# Designing a minibinder against bacterial S23 ribosomal protein

Target, S23 ribosomal protein: MIQSYKDLNVWKEAMSLVTDVYKATKLFPREEIYGLTSQMRRAAVSVPSNIAEGHQRHTTPQFLQFLSIARGSLGELETQIMIAHRLDYINLNHQNQMLQQAQKVGNLMGD

Starting binder: GLEETRAERLEVAEIYLAAGKEFNNPQLRKLAASSEKYIKQLKEAKSEEELEELKEAFEEKNGL

In silico complex, binder last:
Amino acid sequence: MIQSYKDLNVWKEAMSLVTDVYKATKLFPREEIYGLTSQMRRAAVSVPSNIAEGHQRHTTPQFLQFLSIARGSLGELETQIMIAHRLDYINLNHQNQMLQQAQKVGNLMGD
Amino acid sequence: GLEETRAERLEVAEIYLAAGKEFNNPQLRKLAASSEKYIKQLKEAKSEEELEELKEAFEEKNGL
């Protein structure tokens, strides 16, 4: 259960990032279904999932452990976004928009 | 308009449903179950006001 305004914002923003990743990867070539498409969707979903799991923990070390996992997944996703651009699956503006969203989620987690 | 707004809301709801079916995560499974009902409601709504009411209720229930 979300107990602070700050935790609510980071989870909401992470879910928004998930929807944007799903929309972007829908346009990827079919051969990526079990490749980059699946990997990006998994990394994206892991972010809000671990935020929510950490929020339900009773101790600060447990909470921070789950946030650390979420940050790792966010870094993985950022790399995959750049890969998608280099493969011409998304244009530069789309890459920058999604990276900006990812950075916002990261900043909210640091708070 | 009405059909454009409905389509936008359905697209997001279908993403939540797909994520819950694809990934074994309790929070996403709960969201997916809620999204299944929301999709049916979105398809039956007759006005933009109804769509907005449905969106607000869905988001409140799911912490979105």

All structures and effects on binding here come from computational prediction, not measurement.

1. Is the variant with A to F at position 19 and F to M at position 23 predicted to be the better binder? No, it is predicted worse, so the starting design remains the reference, the best design so far. Binder A19 in helix 1 only grazes target Y22 and V45, while binder F23 in the following loop rests on target R42 and V45. The variant cannot be placed reliably on the target. A ring may crowd position 19 or be missed at position 23.

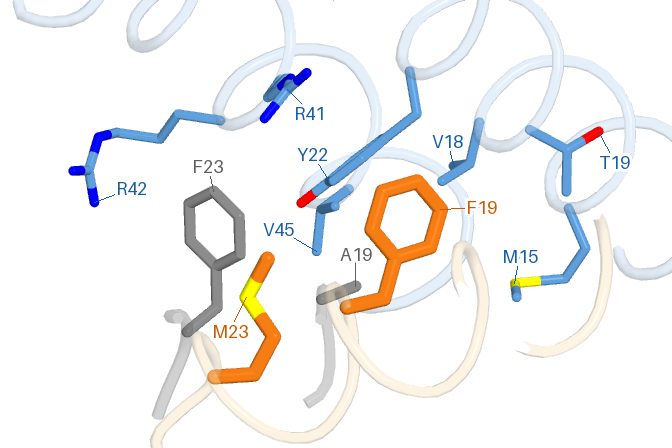
Binder A to F at position 19 and F to M at position 23, overlaid on the reference pose, with old side chains gray, new ones orange and target residues, including Y22, R42 and V45, blue. Dashes in these pictures mark polar contacts in a single prediction; some don't hold up in repeat predictions, and the text doesn't count them.

2. Judge E to N at position 11 with L to F at position 28: does predicted binding drop? Yes, it drops. Binder E11 in helix 1 lies against target K23, and binder L28 in helix 2 brushes target M15, V45 and S49. No dependable complex emerges, perhaps because an acid is lost beside a lysine.

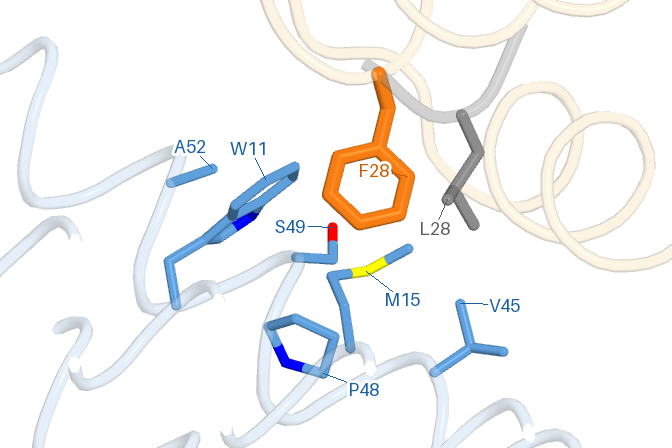
Binder L to F at position 28, near target W11, M15 and S49.

3. Pick the word for predicted binding with Q to D at position 27 and L to R at position 28: stronger or weaker? Weaker. Binder Q27 in helix 2 sits against target A52. The mutations put two charges beside a largely uncharged patch, where burial may be costly, though the variant's placement is uncertain.

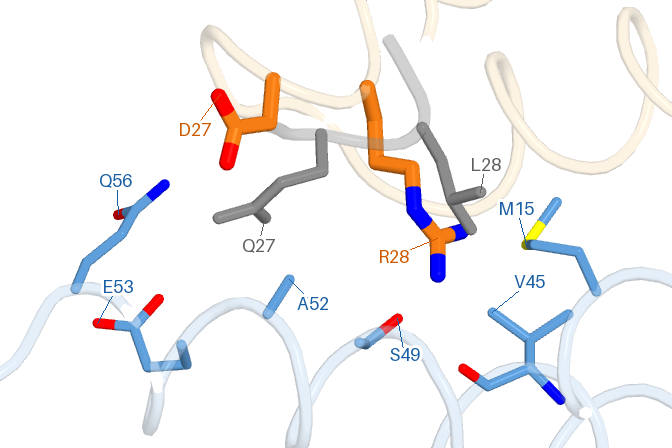
Binder Q to D at position 27 and L to R at position 28, overlaid on the reference pose near target M15, S49 and A52.

4. Is E to Y at position 22 with G to Q at position 63 predicted to bind better? No, worse. Binder E22 in helix 1 hydrogen-bonds to target Y22, and G63 in the binder's tail lightly meets target residues including W11 and K12. With no trustworthy pose, lost charge and reduced tail flexibility both remain possible causes.

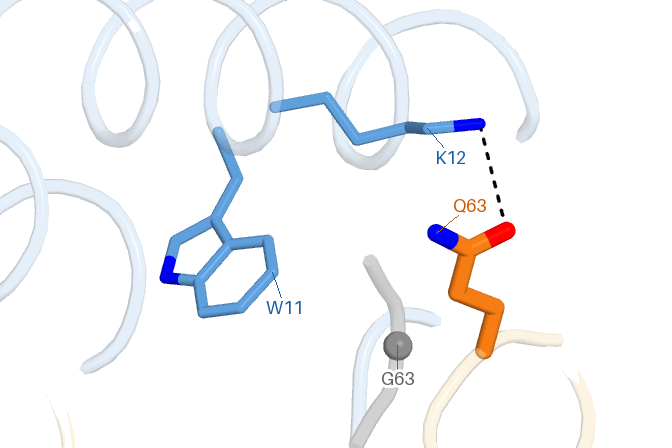
Binder G to Q at position 63, near target W11 and K12.

5. Consider E to W at position 11 with L to M at position 28: does predicted binding fall? Yes, it falls. A bulky ring replaces the acid beside target K23, and a flexible chain replaces branched leucine near target S49. The variant finds no clear binding position, and either mutation could be responsible.

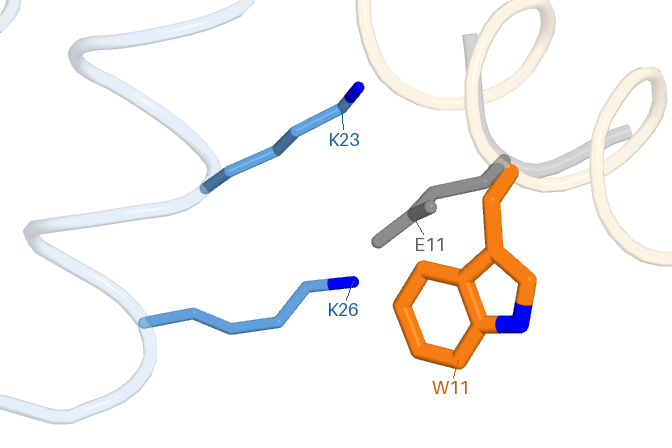
Binder E to W at position 11, overlaid on the reference pose near target K23 and K26.

6. With I to Y at position 15, is modelled binding stronger or weaker? Weaker. Binder I15 in helix 1 nestles among target T19, Y22 and K23. Tyrosine leaves the docking uncertain, which suggests that its long ring fits this niche less well than compact isoleucine.

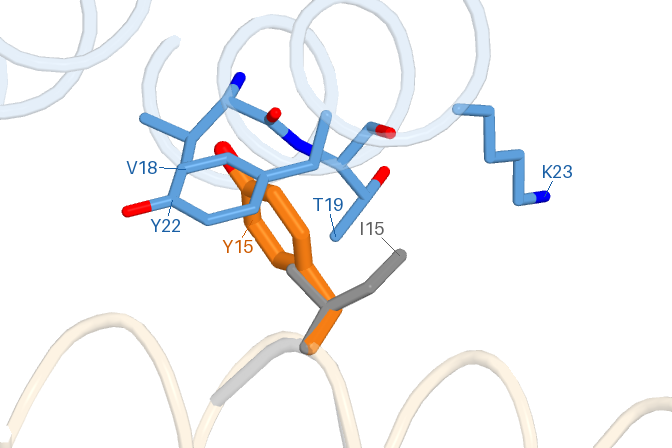
Binder I to Y at position 15, overlaid on the reference pose near target T19, Y22 and K23.

7. Is I to L at position 15 with E to W at position 22 expected to make a better binder? No, a worse one. Leucine branches differently against target T19 and Y22, and tryptophan removes the acid that bonds to target Y22. Either could hurt, and the modelled complex is too uncertain to say which.

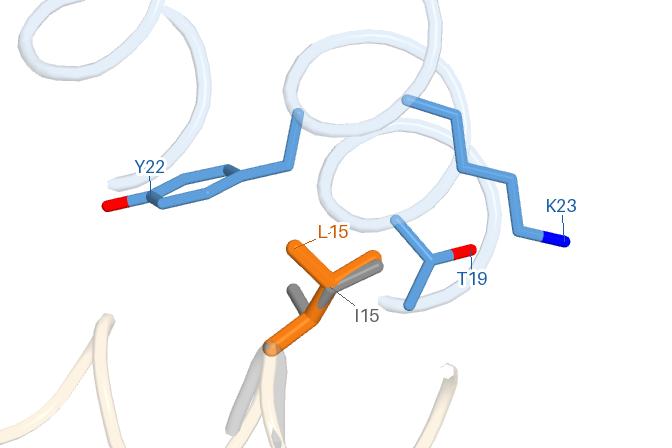
Binder I to L at position 15, overlaid on the reference pose near target T19, Y22 and K23.

8. Judge L to M at position 28 with L to F at position 64: does predicted binding drop? No, it climbs sharply, and this variant becomes the reference. Binder M28 settles against target W11 and S49, where leucine made only glancing contacts. In the tail, binder F64 still meets target W11 and M15, without the earlier backbone hydrogen bond to target K12. Elsewhere, binder A18 now touches target Y22, and binder E22 forms a salt bridge with target R42 and leans on target V45. Methionine's reach may seat the binder more snugly, but it was also in the unfavorable pair of trial 5, and neither mutation is tested alone.

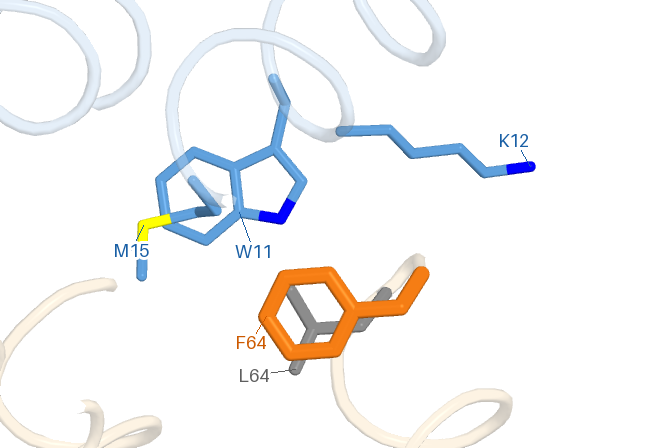
Binder L to F at position 64, near target W11, K12 and M15.

9. Choose the word for predicted binding with I to T at position 15 and Q to M at position 27: stronger or weaker? Much weaker. Binder T15 keeps target T19 and Y22 but loses K23, while binder M27 adds target Y5 to W11 and A52. Target W11 also loses its contact with binder M28 and its backbone hydrogen bond with binder N62. Small, polar threonine may underfill its niche, though the effects cannot be separated.

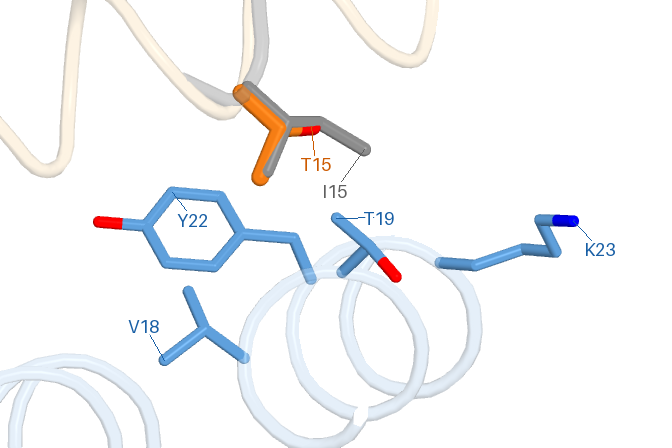
Binder I to T at position 15, near target T19, Y22 and K23.

10. Is E to N at position 11, on its own, predicted to bind better? No, far worse. In the reference, binder E11 forms a salt bridge with target K26, whereas the shorter, neutral asparagine only skims target K23. This suggests that a negative charge reaching these lysines matters.

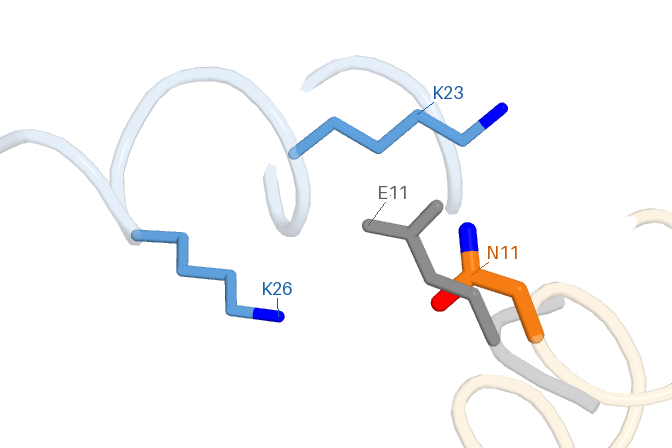
Binder E to N at position 11, near target K23 and K26.

11. Take E to D at position 22: does computed binding drop? Yes, steeply. Binder E22 pairs with target R42 and lies against target V45, while the aspartate variant has no reliable pose. Aspartate keeps the charge but is one carbon shorter, so reach probably matters here.

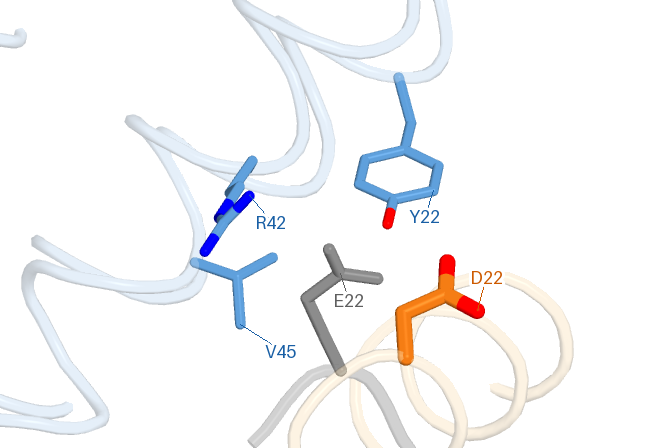
Binder E to D at position 22, near target Y22, R42 and V45.

12. With N to M at position 62, is predicted binding stronger or weaker? Stronger, and the mutation joins the reference. This binder residue in helix 3 makes a backbone hydrogen bond to target W11 both before and after, so contacts do not explain the gain. Methionine favors helices more than asparagine does and may steady this one.

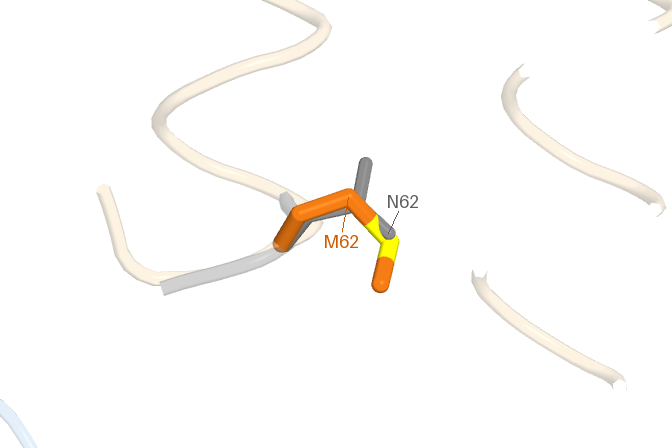
Binder N to M at position 62, with no target residue close enough to draw.

13. Is the variant with E to I at both positions 11 and 22 predicted to be the better binder? No, it is far worse. Isoleucine can form neither salt bridge, to target K26 or R42, and no convincing complex results. Hydrophobic side chains seem poor substitutes for these acids.

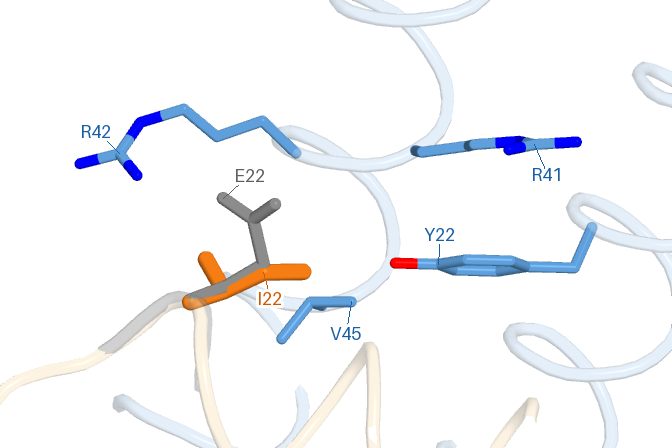
Binder E to I at position 22, overlaid on the reference pose near target Y22, R42 and V45.

14. Judge Q to L at position 27 with F to L at position 64: does predicted binding drop? No, it climbs, and both mutations enter the reference. Binder position 27 still meets target W11 and A52, and position 64, leucine once more, still meets target W11 and M15. Leucine may suit the nonpolar surface better than glutamine does, but the gain belongs to the pair.

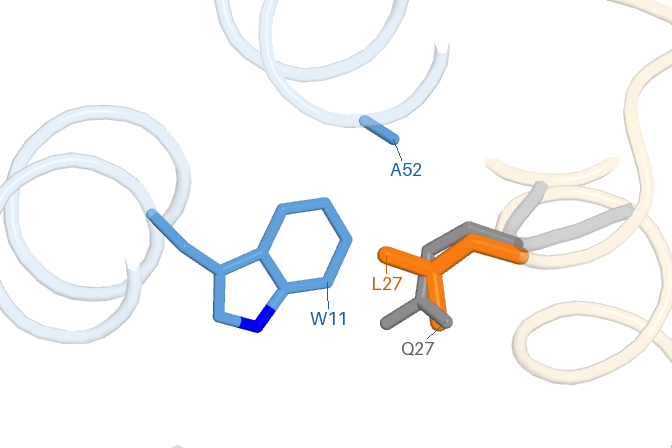
Binder Q to L at position 27, near target W11 and A52.

15. Pick the word for expected binding with N to D at position 25 and L to M at position 64: stronger or weaker? Much weaker. Binder N25, in a loop, hydrogen-bonds to target S49, and binder L64 covers target W11 and M15. The variant's placement is unresolved. Aspartate might be repelled by nearby target E53, though the tail mutation may also contribute.

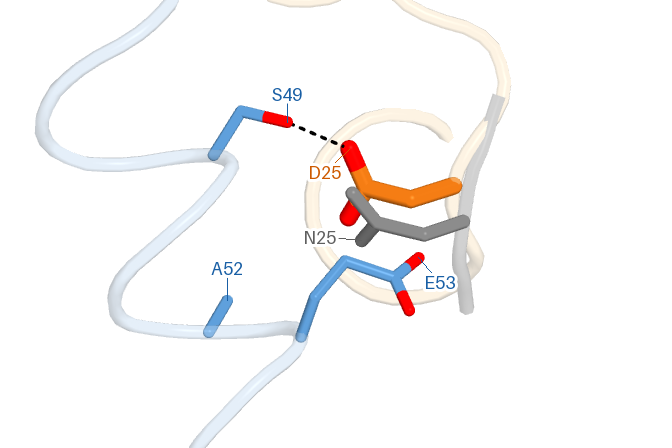
Binder N to D at position 25, near target S49, A52 and E53.

16. Is E to R at position 11 with F to Y at position 23 predicted to bind better? No, far worse. Binder R11 loses target K23 and K26, plausibly through charge repulsion. Binder Y23 keeps target V45, S46 and S49 but loses R42. A new salt bridge from binder E8 to target K23 apparently cannot compensate.

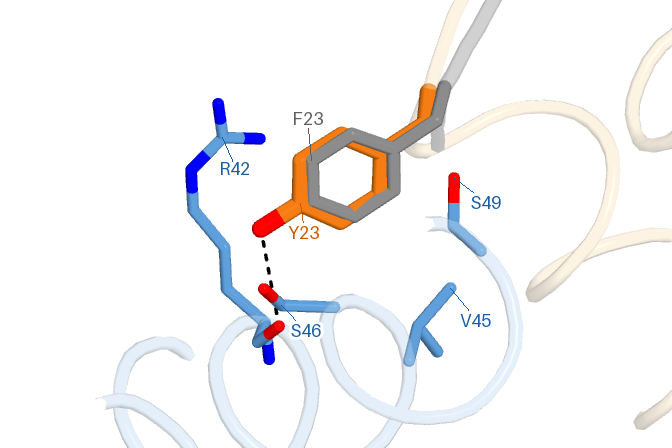
Binder F to Y at position 23, near target R42, V45, S46 and S49.

17. Consider L to W at position 27: does predicted binding drop? No, it holds about steady, and the reference keeps leucine. Both side chains rest on target W11 and A52, so the extra bulk seems tolerated without adding anything.

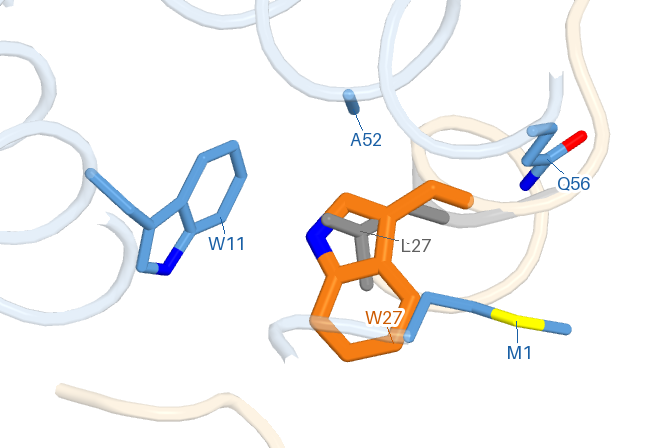
Binder L to W at position 27, near target W11, A52 and Q56.

The best design overall carries Q to L at position 27, L to M at position 28 and N to M at position 62, and is predicted to bind far better than the start.

Its sequence: GLEETRAERLEVAEIYLAAGKEFNNPLMRKLAASSEKYIKQLKEAKSEEELEELKEAFEEKMGL

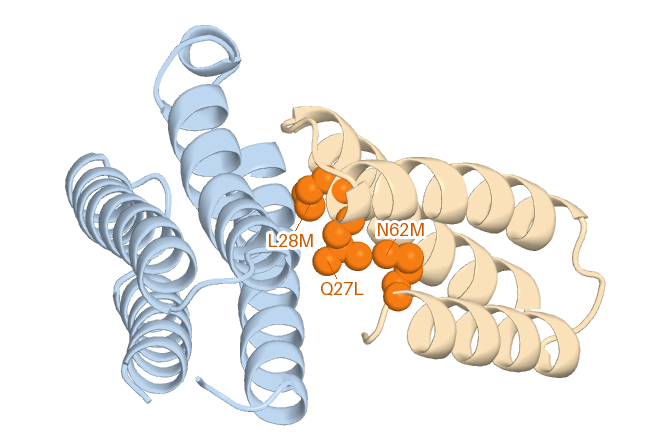
The final complex, with the target pale blue, the binder pale orange and side chains that differ from the start as orange spheres.

Against this target, the predictions favor glutamates at binder positions 11 and 22, reaching target K26 and R42. Between them, binder I15 fits among target T19, Y22 and K23, supported by binder Y16, A18 and A19. In the loop, they favor keeping binder F23 against target R42, V45, S46 and S49, and binder N25 hydrogen-bonded to target S49.

Around target W11, M15 and A52, they favor hydrophobic side chains: leucine or tryptophan at binder position 27, methionine at 28 and leucine at 31 and 64, with methionine at 62 nearby. They argue against neutralizing the acid at binder position 11, shortening the one at 22, or placing tyrosine at 15. New charges at binder positions 25, 27 and 28 also look unfavorable, though that evidence comes only from paired mutations.